Mutating a nanobody against a DUF1934 protein

The target is a DUF1934 domain-containing protein from the Terrabacteria group. The site is a stretch of strands and adjoining loops that mixes nonpolar and polar side chains.

Target sequence: MNEKVRVYIEGIVRDGDDISPITTKAVGVYRNFKGRHIIRYKEPENEENKASINTIKISSGQVEMIKKGENSTHMVFDLSKQTYSSYDTPYGSLNFQINTSRINIEEKVREINIHMEYTLSLNDSHISDNQLIIKVTSN

Starting nanobody binder: QLQLVESGGGLVQAGGSLRLSCTASGSHIGMGWFRQGPGKEREFVAYILTVDGSTYYADSVKGRFTISRDNAKNTLYLQMNSLKSEDTAVYYCAALIIGYSAIEVWGKGTRVTVSS

Backbone model:
């Protein structure tokens, strides 16, 4: 089933006392495939970022967030194990270590709500403590 | 909000040296320099990761430019030696924040002109 949805994502990045919020609002397409929720949305170019095509894949205990564009990322959040995720840049790929401590998924008739908590590390050094809220709603 | 303040641009003769600075007002995972020459697209110059100091350079500047960071001042430096007319450009400081997505923050740029 392909359905139009609104996508709202709010991330809080904490590095000690420094807090950096990141927010995305977009329109996308929802599909359920063999019990997995798949959301695809586009982000247009702005002053800070080039255009990108984004996919969120949601299954029990795992969420993936895939961005394809000039700079690409593939973030994997998994409660059962530490994961590694990448960010492609003009100077190479950066590979991050992700430890996910919380994934809560609430599925309603016209709404999916996700709350995640995770830490990021690079080259075995801690970078940040993160919260992520994803809300997907249909009309 | 992360802000970047650049300085150090100017006019210099070929073969000379110049040092650029960029001060960041918040946390990031890396900082670097990009440049845009007359009639050209913006290109990568150098980058340094905050967590371990790993550095990356464009081939066109290897051996001539050195990127470094003063952690206490949250300040990025680019030491440019053996400057060539081809190095004439507006130099932009950039910083990277990573969460569920990447945000690149850019400075306003500082002009470097290398005369013959």
């Amino acid at each position: 089933m392909n359905e139009k949805v609104r996508v709202y994502i709010e991330g809080i990045v904490r590095d000690g006392d420094d807090i950096s919020p990141i927010t995305t609002k977009a329109v996308g397409v929802y599909r359920n495939f063999k019990g997995r929720h798949i959301i695809r949305y586009k982000e247009p170019e702005n002053e800070e970022n080039k255009a990108s095509i984004n996919t969120i894949k949601i299954s029990s205990g795992q969420v993936e967030m895939i961005k394809k564009g000039e700079n690409s990322t593939h973030m994997v959040f998994d409660l059962s194990k530490q994961t590694y995720s990448s960010y492609d840049t003009p100077y190479g790929s950066l590979n991050f270590q992700i430890n996910t401590s919380r994934i809560n998924i609430e599925e309603k008739v016209r709404e999916i709500n996700i709350h995640m908590e995770y830490t990021l590390s690079l080259n075995d050094s801690h970078i940040s403590d993160n919260q992520l809220i994803i809300k997907v709603t249909s009309n | 909000q992360l802000q970047l303040v650049e300085s150090g641009g100017g006019l210099v003769q070929a073969g000379g040296s110049l040092r650029l600075s960029c001060t960041a007002s918040g946390s990031h995972i890396g900082m670097g320099w990009f440049r845009q020459g007359p009639g050209k697209e913006r290109e990568f110059v150098a980058y340094i990761l905050t967590v371990d100091g790993s550095t990356y350079y464009a081939d066109s500047v290897k051996g001539r430019f050195t990127i470094s960071r003063d952690n206490a001042k949250n300040t990025l430096y680019l030491q440019m030696n053996s400057l060539k007319s081809e190095d004439t450009a507006v130099y932009y400081c950039a910083a990277l924040i990573i969460g569920y997505s990447a945000i690149e923050v850019w400075g306003k740029g500082t002009r470097v002109t290398v005369s013959s």

All structures and outcomes here are computed predictions, and none comes from an experiment. Numbering runs sequentially along each chain, without an antibody scheme. Mutated residues always belong to the binder, and the residues they touch belong to the target.

1. How is binding affected by mutating tyrosine 47 to asparagine, leucine 49 to isoleucine and isoleucine 97 to leucine? Tyr47 packs against and hydrogen-bonds to target Tyr91, Leu49 meets Leu94 and Leu122, and Ile97 has no steady partner. Predicted binding suffers, so the starting design stays. Leu97 gains Val13, Ser20 and Ile22, but positions 47 and 49 nearly lose contact, which probably outweighs that gain.

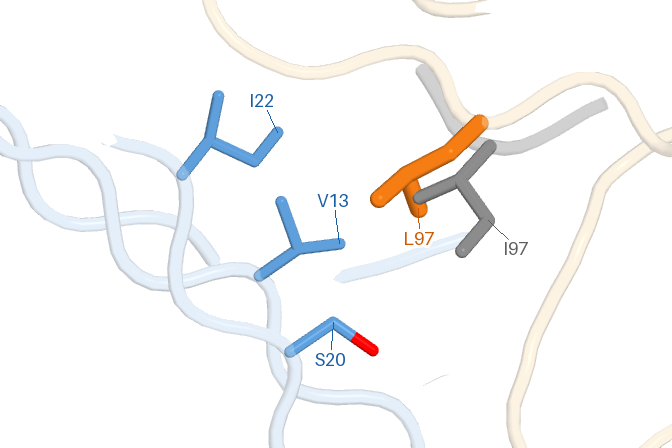
Isoleucine 97 to leucine, with the old side chain gray, the new one orange, and target Val13, Ser20 and Ile22 blue. In every panel, a dashed line is a polar contact in that particular model; only those that persist from model to model count as bonds in the text.

2. Could glycine 99 to serine and tyrosine 100 to aspartate give a tighter hold? Gly99 only grazes the target, while Tyr100 lies against Ile9, Gly11, Ile22, Met65 and Leu132 and hydrogen-bonds to Thr24 and Tyr118. Yes, the predicted hold is tighter, and this becomes the best design so far. Ser99 bonds to Tyr118 through its backbone, and Asp100 keeps Ile9, Met65 and Leu132. Those nonpolar neighbours are odd company for a charge, but the smaller residue may let the loop settle, as binder Ile97 and Ile98 both gain contacts.

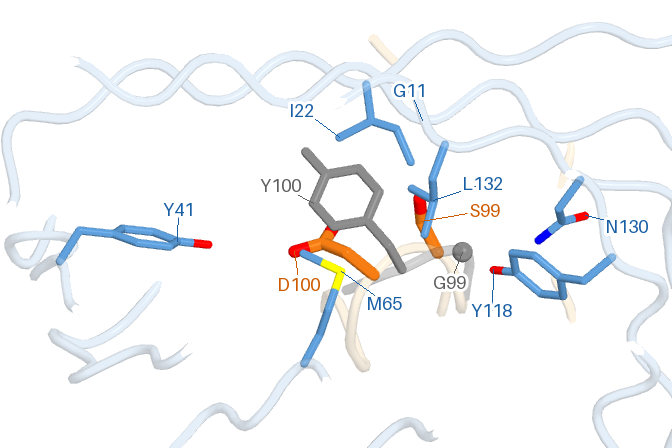
Glycine 99 to serine and tyrosine 100 to aspartate, near target Met65, Tyr118 and Leu132.

3. Is a candidate with valine 51 to serine, leucine 96 to tryptophan and isoleucine 103 to leucine an upgrade or a downgrade? Val51 touches target Leu122, Ser125 and Ile127, Leu96 touches Tyr87, and Ile103 touches Ile22. It is a large predicted downgrade and is dropped. The binder cannot be placed reliably, so contacts offer no explanation.

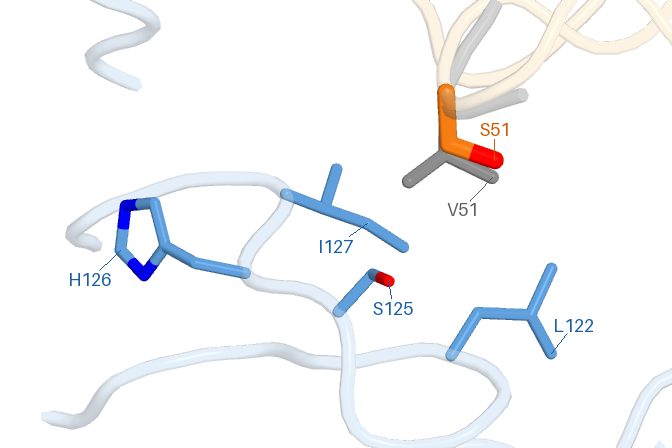
Valine 51 to serine, overlaid on the earlier pose beside target Leu122, Ser125 and Ile127.

4. What do isoleucine 29 to valine, isoleucine 98 to valine and alanine 102 to isoleucine do to binding? Ile29 rests on target Phe96 and Ile127, Ile98 on Met75, Phe96 and Leu120, and Ala102 on Tyr87. Modelled binding improves, and all three mutations are carried forward. Both valines preserve the old contacts, while Ile102 adds Thr73 and Phe96. Fuller coverage of this aromatic patch plausibly helps, though no mutation is tested alone.

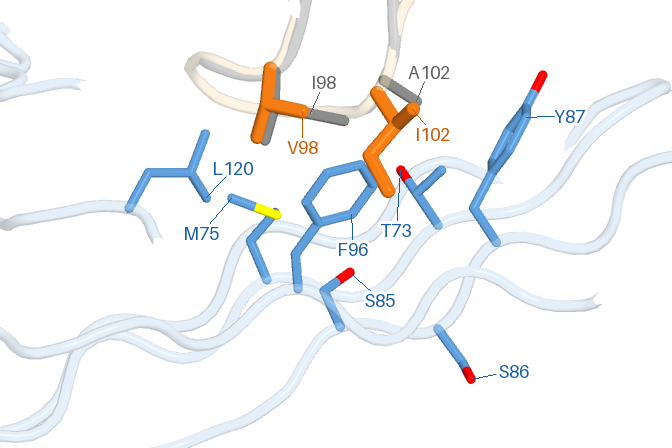
Isoleucine 98 to valine and alanine 102 to isoleucine, with target Met75, Tyr87 and Phe96.

5. Might aspartate 100 to tyrosine and isoleucine 102 to proline strengthen the hold? Asp100 contacts target Ile9, Met65 and Leu132, and Ile102 contacts Thr73, Tyr87 and Phe96. No, a looser hold is predicted, and neither is kept. Tyr100 recovers Gly11, Ile22 and a hydrogen bond to Thr24, but Pro102 loses Phe96. That loss, or proline's constraint on the backbone, may contribute.

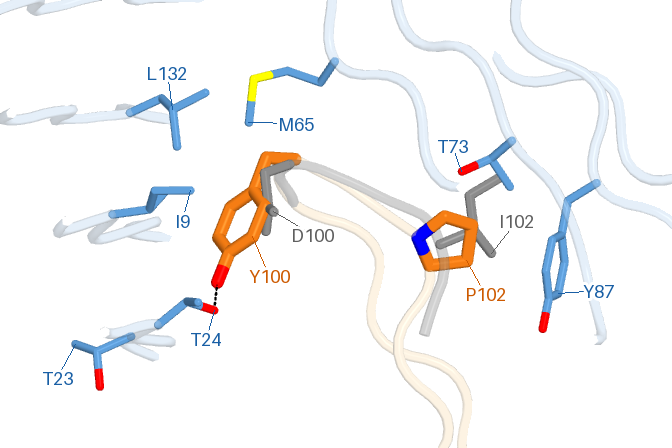
Aspartate 100 to tyrosine and isoleucine 102 to proline, near target Ile9, Thr24 and Tyr87.

6. Is mutating serine 99 to glycine and isoleucine 102 to alanine a step up or down? Ser99 has its backbone bond to target Tyr118, and Ile102 spans Thr73, Tyr87 and Phe96. It is a large step down in predicted binding and is discarded. Gly99 keeps the bond, but Ala102 reaches only Tyr87, and binder Val98 loses its backbone bond to target Asn130. Thinner packing and a floppier loop are possible causes.

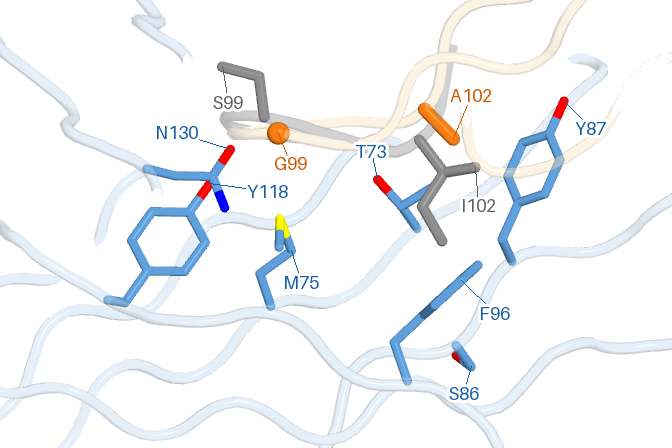
Serine 99 to glycine and isoleucine 102 to alanine, beside target Tyr87, Phe96 and Tyr118.

7. How does binding respond to valine 51 to asparagine and isoleucine 102 to tryptophan? Val51 sits against target Leu122, Ser125 and Ile127, and Ile102 against Thr73, Tyr87 and Phe96. Predicted binding suffers greatly, and the pair is dropped. Asn51 bonds to the Leu122 backbone but packs only against Ile127. Trp102 adds Leu120, yet binder Val98 loses target Phe96, suggesting that the big ring crowds its neighbour.

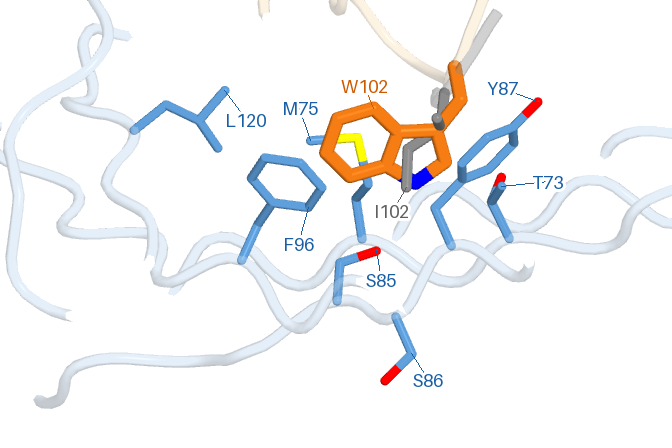
Isoleucine 102 to tryptophan, among target Thr73, Tyr87, Phe96 and Leu120.

8. Could valine 29 to isoleucine, valine 51 to isoleucine, serine 101 to proline and isoleucine 102 to methionine tighten the grip? Val29 touches target Phe96 and Ile127, Val51 the Leu122 patch, Ser101 Lys67, and Ile102 the Tyr87 patch. No, the computed grip is far looser, and none is kept. No dependable pose emerges. Proline may distort the loop, but four simultaneous mutations leave the cause open.

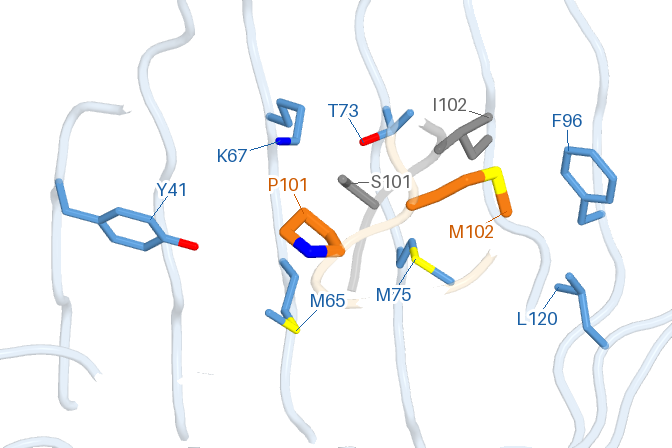
Serine 101 to proline and isoleucine 102 to methionine, near target Lys67, Thr73 and Phe96.

9. Do valine 98 to leucine and serine 101 to proline make an upgrade or a downgrade? Val98 nestles against target Met75, Phe96 and Leu120, and Ser101 against Lys67. The prediction is a steep downgrade, so both are set aside. Again the binder's placement is uncertain. Sharing Pro101 with the previous candidate casts suspicion on proline without clearing Leu98.

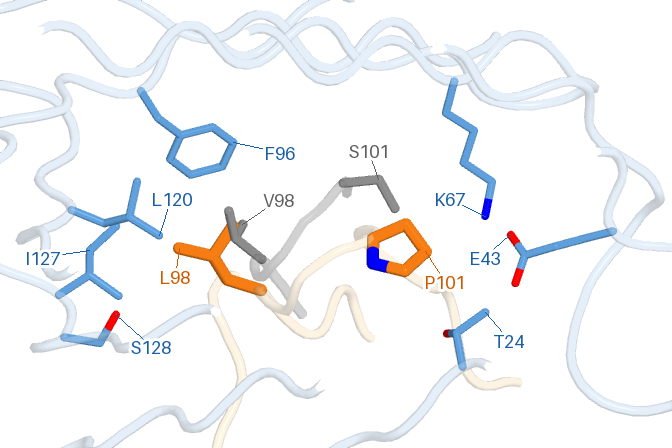
Valine 98 to leucine and serine 101 to proline, with target Lys67, Phe96 and Leu120.

10. What is the effect of glycine 26 to phenylalanine, serine 27 to leucine, tyrosine 56 to phenylalanine and isoleucine 97 to arginine? Gly26 brushes target Ser20, Ser27 makes a backbone bond to it, Tyr56 meets Tyr91, and Ile97 skims Ile22. Predicted binding improves, making this the best design so far. Leu27 keeps the bond and packs against Val13, Arg14, Asp18 and Ser20. Arg97 lies along Val13 and Ile22 and hydrogen-bonds to Ser20 and the Gly11 and Ser20 backbones. The phenylalanines add no contacts, so Leu27 and Arg97 seem the likelier contributors.

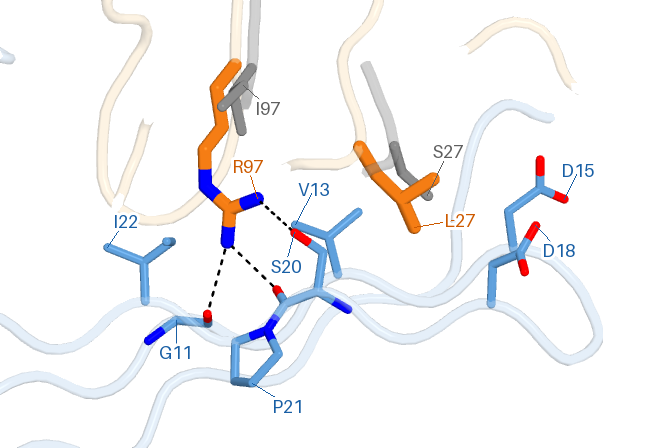
Serine 27 to leucine and isoleucine 97 to arginine, beside target Gly11, Val13, Ser20 and Ile22.

11. Would serine 101 to tryptophan, isoleucine 102 to tyrosine and isoleucine 103 to serine give a firmer hold? Ser101 and Ile103 both touch target Lys67, while Ile102 covers the Tyr87 patch. No, the modelled hold is much looser, and the candidate is dropped. The rings reach further residues, including Met65 and Met75, but Ser103 leaves Lys67, and binder Leu27 loses target Arg14 and Asp18. The added bulk may disturb the fit elsewhere.

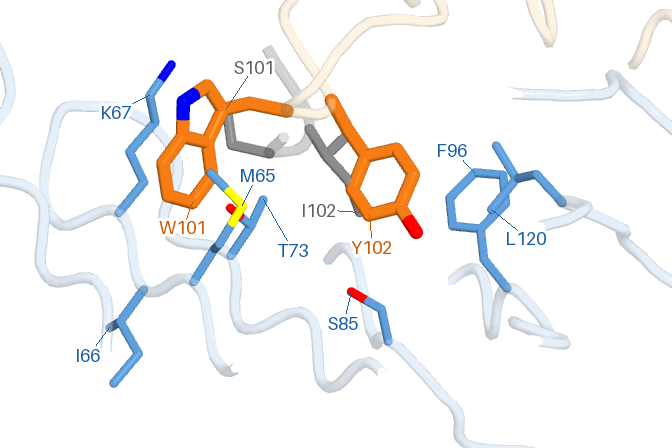
Serine 101 to tryptophan and isoleucine 102 to tyrosine, near target Met65, Lys67 and Phe96.

12. Are leucine 49 to glycine and arginine 97 to tyrosine a step up or down? Leu49 touches target Leu94, and Arg97 bonds to Gly11 and Ser20. They are predicted to be a large step down and are not retained. Gly49 has no lasting contact, Tyr97 keeps only Ile22, and binder Leu27 loses its bond to target Ser20. A rigid ring probably cannot replace arginine's flexible reach and multiple hydrogen-bond donors.

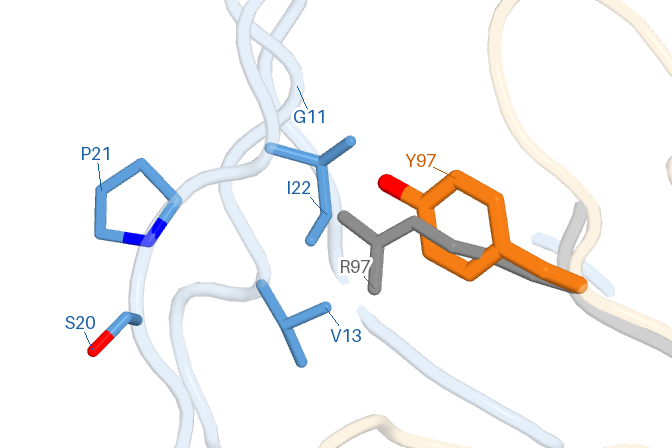
Arginine 97 to tyrosine, with target Gly11, Ser20 and Ile22.

13. How does binding fare with leucine 27 to serine and glutamate 104 to valine? Leu27 covers target Val13, Arg14, Asp18 and Ser20, while Glu104 hardly reaches Asn71 and Tyr87. Computed binding suffers badly, so neither stays. Val104 gains packing and a backbone bond with Tyr87, but Ser27 holds only Ser20 and the binder shifts, perhaps because leucine served as an anchor.

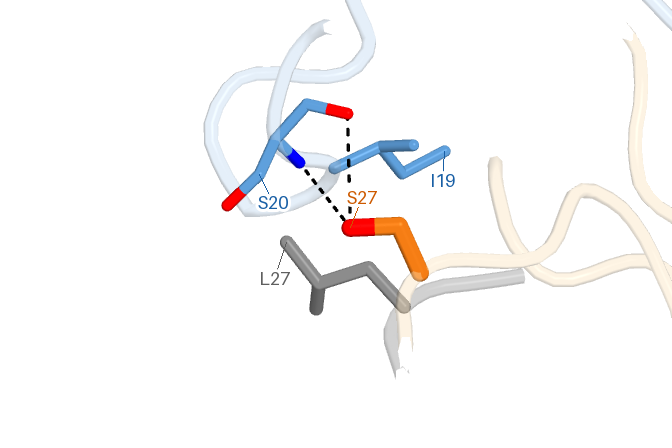
Leucine 27 to serine near target Ile19 and Ser20, with the old binder overlaid on the new pose.

14. Can leucine 27 to valine, valine 98 to aspartate and serine 99 to isoleucine tighten the hold? Leu27 lies on the target's Val13 patch, Val98 meets Met75, Phe96 and Leu120, and Ser99 bonds to Tyr118. No, a far looser hold is expected, and all are discarded. There is no trustworthy pose to inspect, though burying a charge at position 98 could be costly.

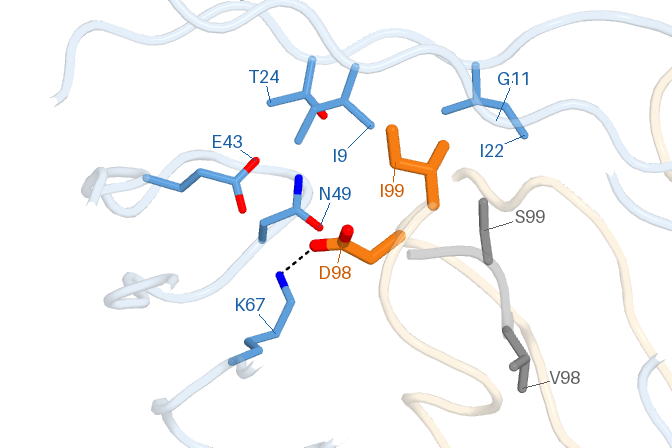
Valine 98 to aspartate and serine 99 to isoleucine, with target Ile9, Ile22 and Lys67.

15. Is a candidate with phenylalanine 26 to histidine, valine 29 to alanine and aspartate 100 to glutamate an upgrade or a downgrade? Phe26 grazes target Ser20, Val29 touches Phe96 and Ile127, and Asp100 touches Ile9, Met65 and Leu132. It is a severe predicted downgrade and is dropped. The binder sits differently, with His26 on Glu48, Ala29 on Ile22, and Glu100 bonded to Thr24 close to Glu43. Lost packing and repulsion between the two acids may both matter.

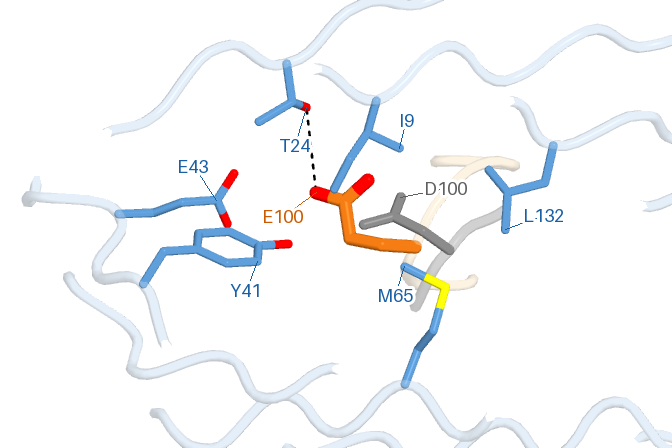
Aspartate 100 to glutamate, near target Thr24, Glu43 and Met65.

The best design overall is candidate 10, which also carries the mutations of candidates 2 and 4. Its interface is modelled with confidence, and its predicted binding is far better than the starting design's.

Final sequence: QLQLVESGGGLVQAGGSLRLSCTASFLHVGMGWFRQGPGKEREFVAYILTVDGSTFYADSVKGRFTISRDNAKNTLYLQMNSLKSEDTAVYYCAALRVSDSIIEVWGKGTRVTVSS

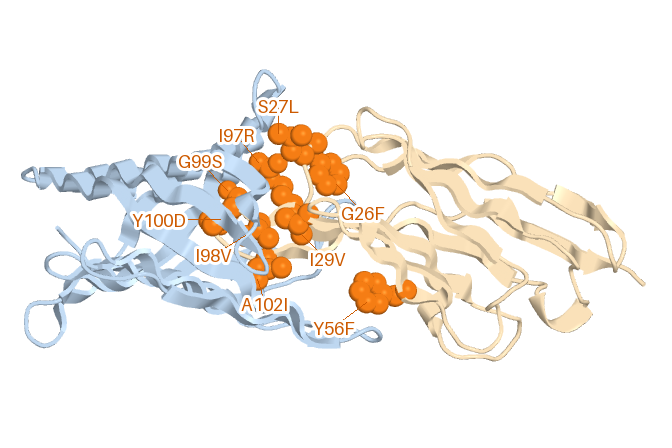
The final complex, with the target pale blue, the binder pale orange and side chains that differ from the start as orange spheres.

What does this target want from a binder? The predictions favor moderately sized nonpolar side chains: binder Val29, Val98 and Ile102 around target Phe96, and binder Val51 by target Leu122 and Ile127. Near target Val13 and Ser20, they favor leucine at 27 for packing and arginine at 97 for hydrogen bonds. Small residues suit binder positions 99 to 101 (serine, aspartate, serine), and rings at 44, 47 and 56 remain around target Tyr91.

The predictions disfavor candidates with proline at 101 or 102, alanine or large rings at 102, polar residues at 51 or 98, or shortened side chains at 27, 47 and 49. Every candidate combines mutations, so these preferences are inferences, but added contacts repeatedly fail to help when existing ones are lost.